# Side-chain replacements in a nanobody designed against GlmU

The target was the bifunctional UDP-N-acetylglucosamine diphosphorylase/glucosamine-1-phosphate N-acetyltransferase GlmU from Actinomycetota.

Target sequence: MNDRWQLALAERELRARINKQWLANGVTMVDPRQTFIDVTVQIGKDVTLLPGTILQGATVIGDNCEIGPNTRLIDTVVGSGSHVESTVARTSTIGKNAHVGPFANLEPRSSVADNAITSSFYDGQQ

Starting nanobody, numbered sequentially along the chain: EVQLVESGGGLVQPGGSLRLSCAASGFTFSSATMSWVRQAPGKGLEWIGTIGSGGFTAYNPSLKSLVTISRDNSKNTLYLQMNSLRAEDTATYYCAAMVYYSDSLGFDAKIYWGQGTTVTVSS

The two are predicted to dock like this:
């Protein structure tokens, strides 16, 4: 009963419940089966999540953001109005109205300024 | 001024247990989402887990069986209980706070970090 298969089935059910709640609260998900949101995450209004988006831990997505595709954010703040594409970010801050990615990497304690537009393959460091 | 101060680190033998504390001040602790993260020497930061204001938790799947995160809002303190420690758990352990706010552009948050406490697991 405690094998990895049974754990995966339980996680799938939890994911479905979490996603249903966010969809009901006005979050758009292009593919809910490819959208992964921890119970501890907070998401603002009018947010769009593209396929392959993983939001973990204390991640906060501000209003009017577009996140994804293929983006993983762990304990990361994304300011309102921002677009984050094909990015991995850990314990970092993306400002308001920023455009991050594609293929960005934000190391812990790094930040992207409000209104910034990063290059492809941006490597954010503290 | 927001302050997060970790304590409880030190030297522990393999197989041992340790409880770390994070004392918080300068913000409304009961409304914040709190995380523990760690960094082993020469390695990147590894997320351990997160506890929301309502007490629900999310953990790094690779660590879920080894750690427990709790909070005491009356003491403005976050805890990390670690069991069955191994040499690979040697790291500096940080707490982080996600403090929410709203402005004219909408809902947002700010991240605050502690200075860390060092745990060494060695024979």
């Amino acid at each position: 009963m405690n094998d990895r298969w049974q754990l995966a089935l339980a996680e799938r059910e939890l994911r479905a419940r979490i996603n249903k709640q966010w969809l009901a609260n006005g979050v758009t998900m292009v593919d809910p089966r490819q959208t992964f949101i921890d119970v501890t995450v907070q998401i603002g209004k009018d947010v769009t999540l593209l396929p392959g988006t993983i939001l973990q831990g204390a991640t906060v997505i501000g209003d009017n953001c577009e996140i994804g595709p293929n983006t993983r954010l762990i304990d990361t703040v994304v300011g309102s109005g921002s677009h984050v594409e094909s990015t991995v970010a850990r314990t970092s801050t993306i400002g308001k109205n920023a455009h991050v990615g594609p293929f960005a990497n934000l190391e812990p304690r790094s930040s992207v300024a409000d209104n910034a537009i990063t290059s492809s393959f941006y490597d954010g460091q503290q | 001024e927001v302050q997060l101060v970790e304590s409880g680190g030190g030297l522990v033998q393999p197989g041992g247990s340790l409880r770390l504390s994070c004392a918080a001040s300068g913000f409304t602790f009961s409304s914040a989402t709190m995380s523990w993260v760690r960094q082993a020497p020469g390695k990147g930061l590894e997320w351990i887990g997160t506890i929301g204001s309502g007490g629900f938790t999310a953990y790094n799947p690779s660590l879920k069986s080894l750690v427990t995160i709790s909070r005491d809002n009356s003491k403005n303190t976050l805890y990390l209980q670690m069991n069955s420690l191994r040499a690979e758990d040697t790291a500096t352990y940080y707490c982080a706070a996600m403090v929410y706010y709203s402005d004219s552009l909408g809902f947002d948050a700010k991240i605050y970090w502690g200075q860390g406490t060092t745990v060494t697991v060695s024979s």

All structures and binding effects were computed rather than measured and should be read as predictions.

(1) The first variant carried T50Y/T57N in CDR2. T50 had packed against target T40, G57 and A58 and hydrogen-bonded to D75, while T57 had only grazed target V39 and T40. The pair presumably made the binder far inferior to the parent sequence in binding GlmU. No reliable complex was obtained. A tyrosine may have crowded the space that threonine filled, but the two effects were not separated.

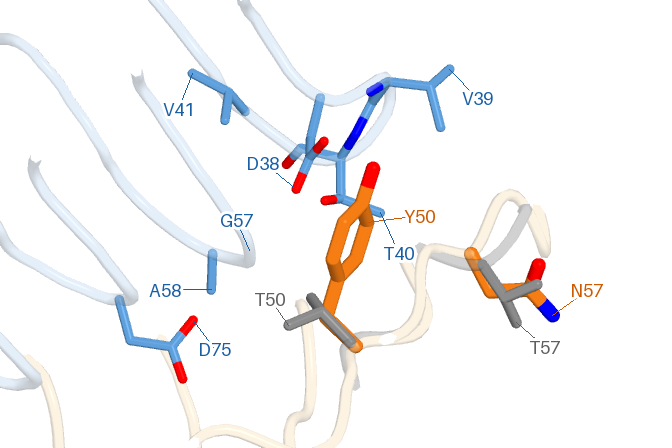
T50Y/T57N laid onto the parent pose near target T40, G57, A58 and D75, with old side chains gray, new ones orange and target residues blue. Only one of the repeated predictions is pictured each time, with dashes for its possible hydrogen bonds; only those that persist from model to model count as bonds in the text.

(2) T33Y replaced a CDR1 threonine that had rested against target A58. As a result, predicted affinity decreased sharply. The variant could not be placed with confidence, suggesting that this target loop left too little room for an aromatic ring.

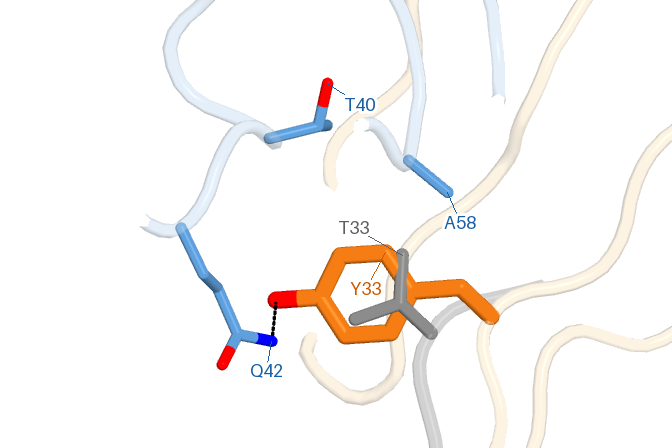
T33Y beside target T40, Q42 and A58.

(3) S35R replaced a CDR1 serine that had hydrogen-bonded to target D75. Against the parent sequence, computed binding was far worse, and the bound orientation became uncertain. Although arginine can pair with aspartate, it was probably too long for a gap that serine already spanned.

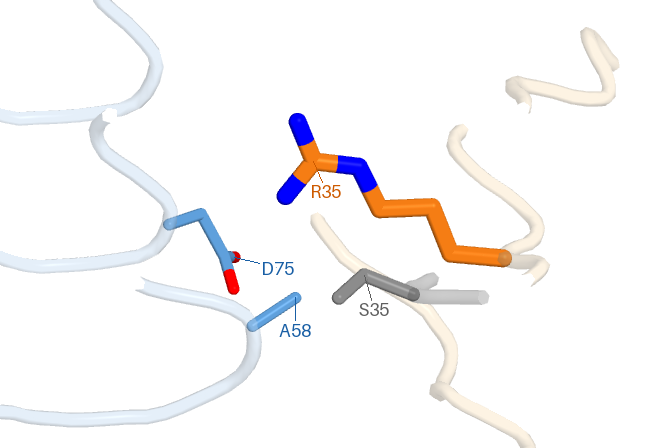
S35R beside target A58 and D75.

(4) D108Q neutralized a CDR3 aspartate that had formed a salt bridge with target K96. The resulting binder was predicted to be inferior to the parent sequence. Q108 hydrogen-bonded to target S80 instead, and binder M98 lost contact with target D75. A neutral hydrogen bond apparently did not compensate for the charge pair.

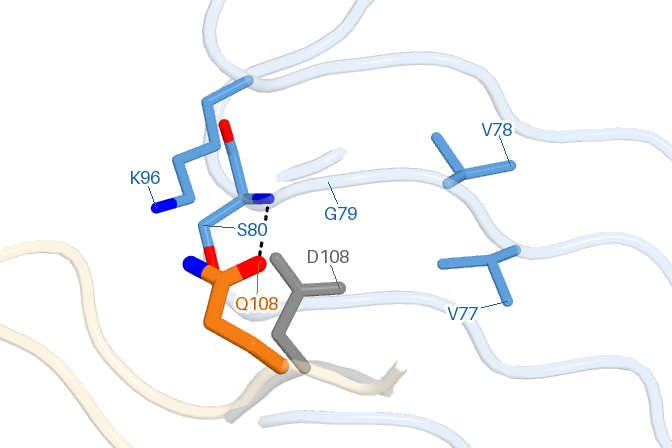
D108Q with target S80 and K96.

(5) L105S changed a CDR3 leucine that had lain against target K96 and made a backbone hydrogen bond to S80. Modelled affinity increased, and the variant became the parent sequence. S105 kept both interactions, so the contacts did not explain the gain, although a small polar residue may have suited the charged surroundings better. Binder M98 again lost contact with target D75, which suggested that this contact was dispensable.

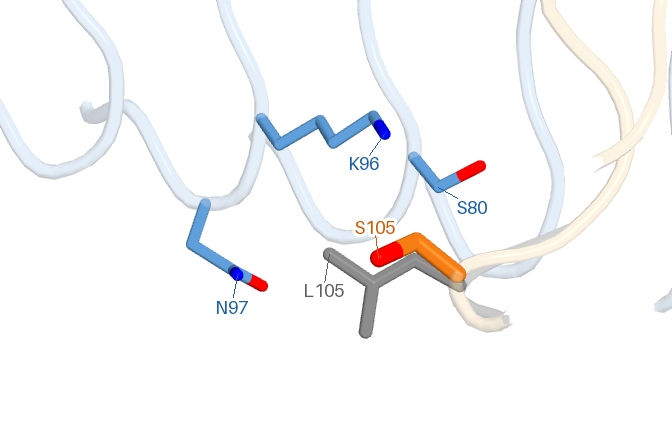
L105S with target S80, K96 and N97.

(6) S35N/T50E altered the CDR1 and CDR2 residues that had hydrogen-bonded to target D75; T50 had also contacted target T40, G57 and A58. Relative to the parent sequence, predicted binding was much worse. No dependable binding mode emerged. Glutamate may have repelled target D75, and both new side chains were larger than the old ones, but neither replacement was tested alone.

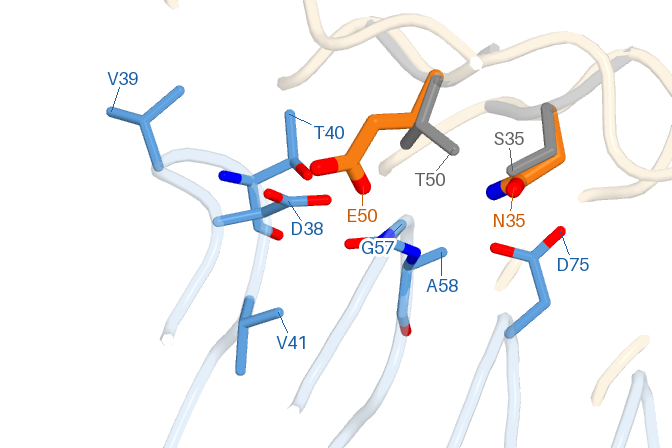
S35N/T50E laid onto the parent pose near target T40, G57, A58 and D75.

(7) Y100W/D103R combined two CDR3 replacements. Y100 had packed against target Q42 and V60, and D103 had formed a salt bridge with target K96. In binding the target, the variant was expected to be greatly inferior to the parent sequence. Its position on GlmU was unresolved. Charge reversal beside the lysine was a plausible cause, though the larger indole ring could also have contributed.

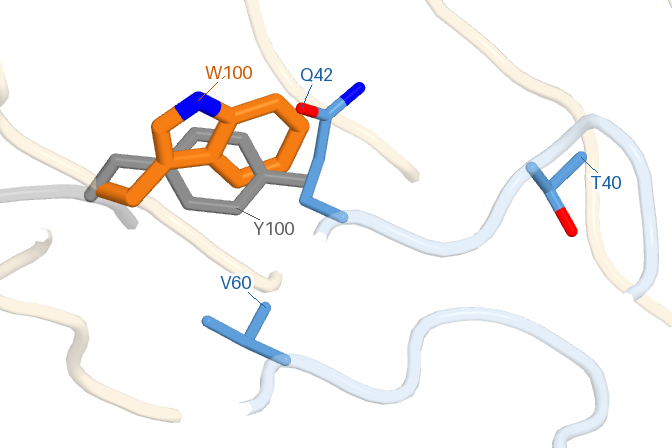
Y100W beside target T40, Q42 and V60.

(8) T57V exchanged a hydroxyl for a methyl group in a CDR2 residue that had only brushed target V39 and T40. Computed affinity fell steeply as a result. V57 made no persistent target contact, and framework W47 lost its packing against target Q56. Because valine and threonine have similar shapes, the hydroxyl may have helped to organize this part of the binder; the direct contacts did not explain so large a loss.

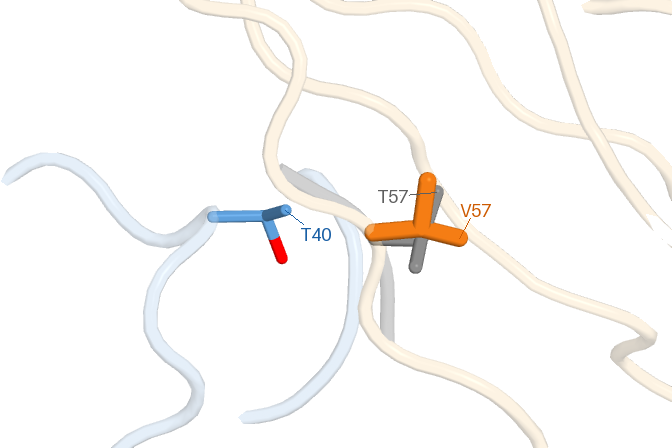
T57V near target T40.

(9) I51R replaced a CDR2 isoleucine in marginal contact with target T40. Modelled binding was far worse than for the parent sequence, and no trustworthy complex resulted. This position commonly faces into the body of a nanobody, so a long charged side chain may have disturbed the support for neighboring T50.

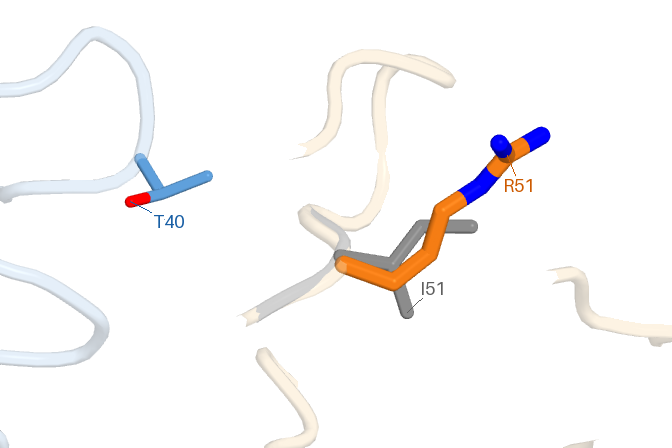
I51R near target T40.

(10) F107N removed a CDR3 aromatic ring that had packed against target Q42 and V60, at a residue with backbone hydrogen bonds to target D63 and S80. The replacement presumably left the binder inferior to the parent sequence. N107 only skimmed target G79, S80 and K96, and binder S105 lost its backbone bond to S80, although binder I111 gained packing against target T91. The ring probably held this stretch of CDR3 in position for hydrogen bonding.

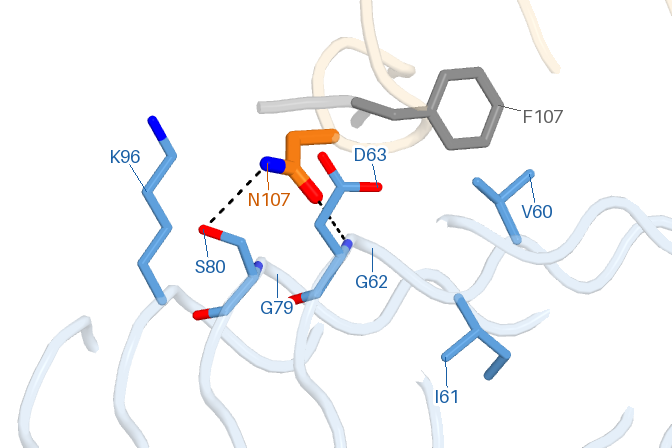
F107N with target V60, D63, G79, S80 and K96.

(11) T57Q placed an amide at the CDR2 position where threonine had lightly touched target V39 and T40. Predicted affinity decreased greatly, and the variant had no well-defined placement. Together with T57V, this suggested that neither polarity nor a branched shape sufficed alone, and that the position favored threonine for having both.

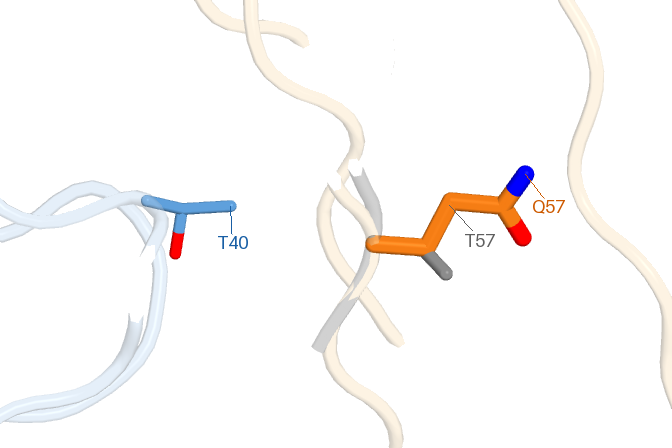
T57Q near target T40.

(12) A32S/A58N changed one alanine in CDR1 and another in CDR2. Binder A32 had made no lasting target contact, whereas binder A58 had rested against target D38. Compared with the parent sequence, computed binding was worse. S32 likewise made no stable contact, while N58 kept the D38 packing and added a hydrogen bond to target T40. Binder M98 regained target D75, but binder W47 lost target Q56. The added bond may not have repaid the cost of desolvating an amide, although A32S could not be excluded as the cause.

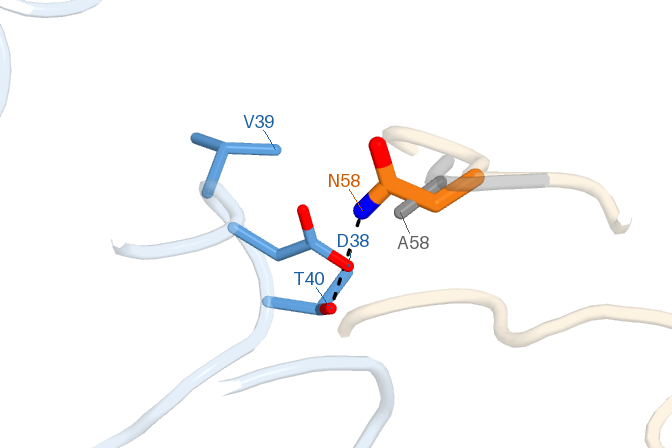
Binder A58N with target D38, V39 and T40.

(13) I111R replaced a CDR3 isoleucine that, in the parent sequence, had made only glancing contact with target D75, T91 and T93. It was predicted to make the binder far superior and was carried forward with L105S. R111 hydrogen-bonded to the backbone of target D75 and S92, bonded to T93 and packed against T91. In the framework, L45 gained contact with target R109, and W47 gained packing and a hydrogen bond with target D75. Arginine's reach and multiple donors probably engaged polar groups that isoleucine could not, seating the framework more closely.

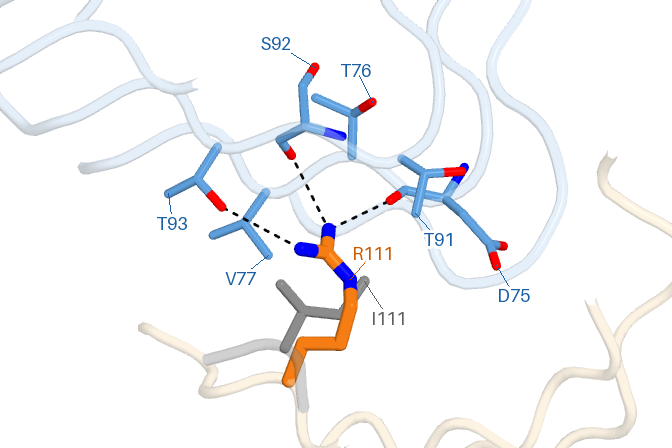
I111R with target D75, T91, S92 and T93.

(14) R111Q exchanged that arginine, with its contacts to target D75, T91, S92 and T93, for a shorter neutral residue. Expected affinity dropped sharply in consequence. Q111 held no consistent target contact, the binder shifted, and the recent gains at L45 and W47 disappeared. Polarity alone thus seemed insufficient without the length or charged guanidinium group of arginine.

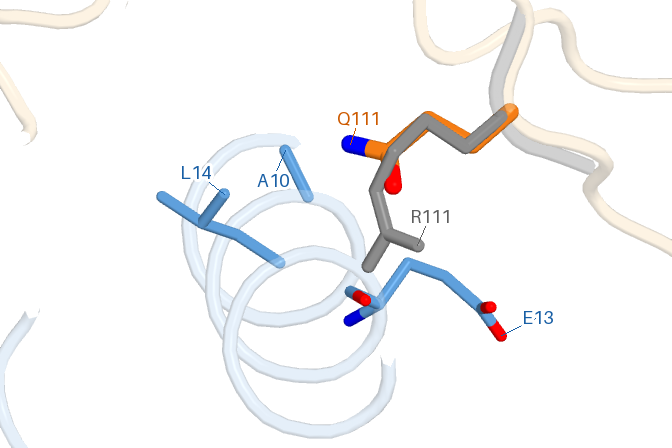
R111Q, with the parent binder laid onto the variant's pose, and target A10, E13 and L14.

(15) A109F enlarged a CDR3 alanine that had sat against target V60. With the parent sequence as reference, predicted binding was far worse. The complex could not be modelled reliably. The methyl group appeared to fit closely against the valine, leaving no space for a phenyl ring despite its compatible hydrophobicity.

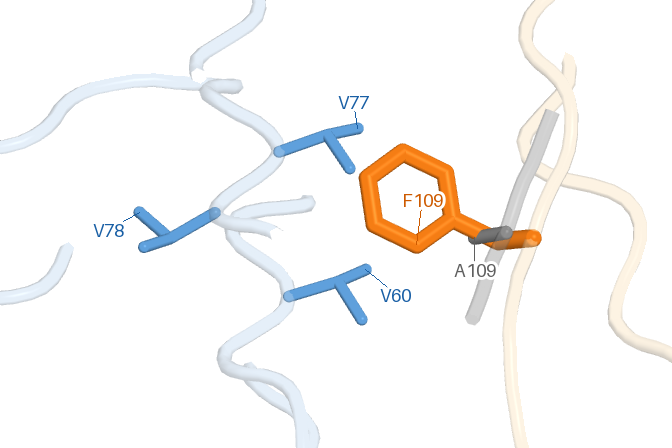
A109F laid onto the parent pose near target V60, V77 and V78.

(16) S53Y/F56R altered CDR2, where S53 had lacked a stable target contact and F56 had packed against target V39. In modelled binding, the variant was superior to the parent sequence, and both replacements were retained. Y53 reached target Q42, while R56 preserved the V39 contact. The added tyrosine packing was a plausible source of the gain, but neither replacement was examined separately.

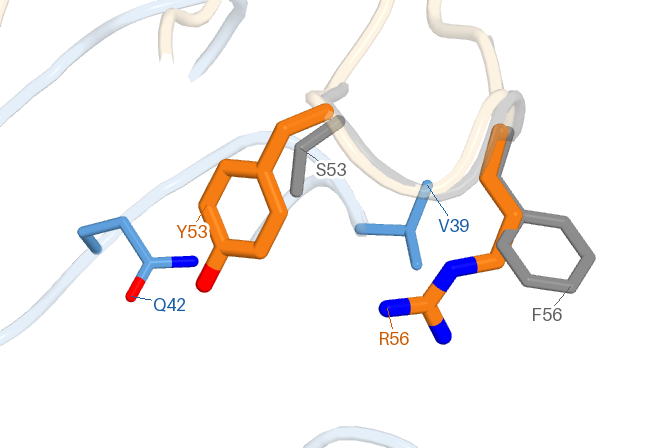
S53Y/F56R with target V39 and Q42.

(17) A109S added a hydroxyl to the CDR3 alanine that had contacted target V60. Computed affinity decreased greatly, and no convincing bound arrangement was found. Burying a polar group against valine was probably costly; taken with A109F, the result suggested a need for a side chain both small and nonpolar.

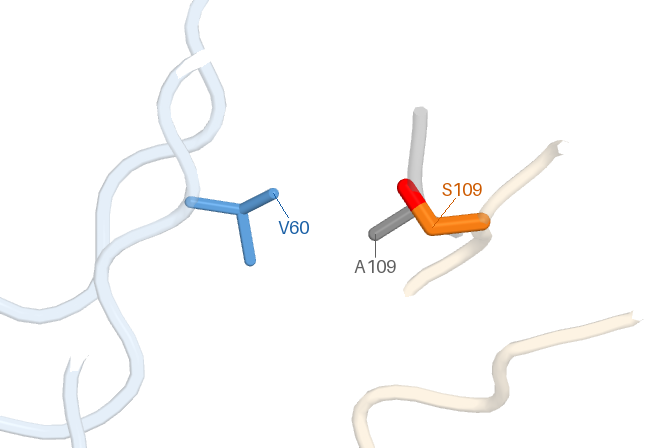
A109S laid onto the parent pose beside target V60.

The best design overall carried S53Y/F56R/L105S/I111R. Its interface was modelled with confidence, and it was predicted to bind far better than the starting nanobody.

Final sequence: EVQLVESGGGLVQPGGSLRLSCAASGFTFSSATMSWVRQAPGKGLEWIGTIGYGGRTAYNPSLKSLVTISRDNSKNTLYLQMNSLRAEDTATYYCAAMVYYSDSSGFDAKRYWGQGTTVTVSS

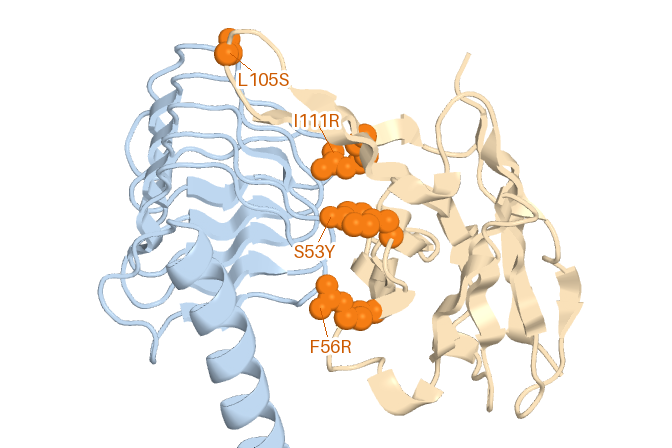
The final complex, with the target pale blue, the binder pale orange and side chains that differ from the start as orange spheres.

For this loop-rich surface of GlmU, the predictions favored compact binder residues where the fit appeared close: T33 against target A58, the hydroxyls of S35 and T50 at target D75, and nonpolar A109 against target V60. Aromatic packing belonged around target Q42 and V60, supplied by binder F107 and Y100, with Y53 joining at Q42 in a replacement favored together with R56. Framework L45, W47 and W113 extended the interface.

Among polar interactions, the predictions favored acidic binder residues facing target K96, most clearly D108 and probably D103, with serine preferred to leucine at binder position 105. The largest predicted gain came from arginine at binder position 111, reaching target T93 and the backbone of D75 and S92. The predictions argued against bulk at binder positions 33, 35 and 109, a hydroxyl at 109, and loss of the F107 ring or the D108 charge. They also favored keeping binder I51 and T57, where sparse target contact did not mean tolerance of replacement.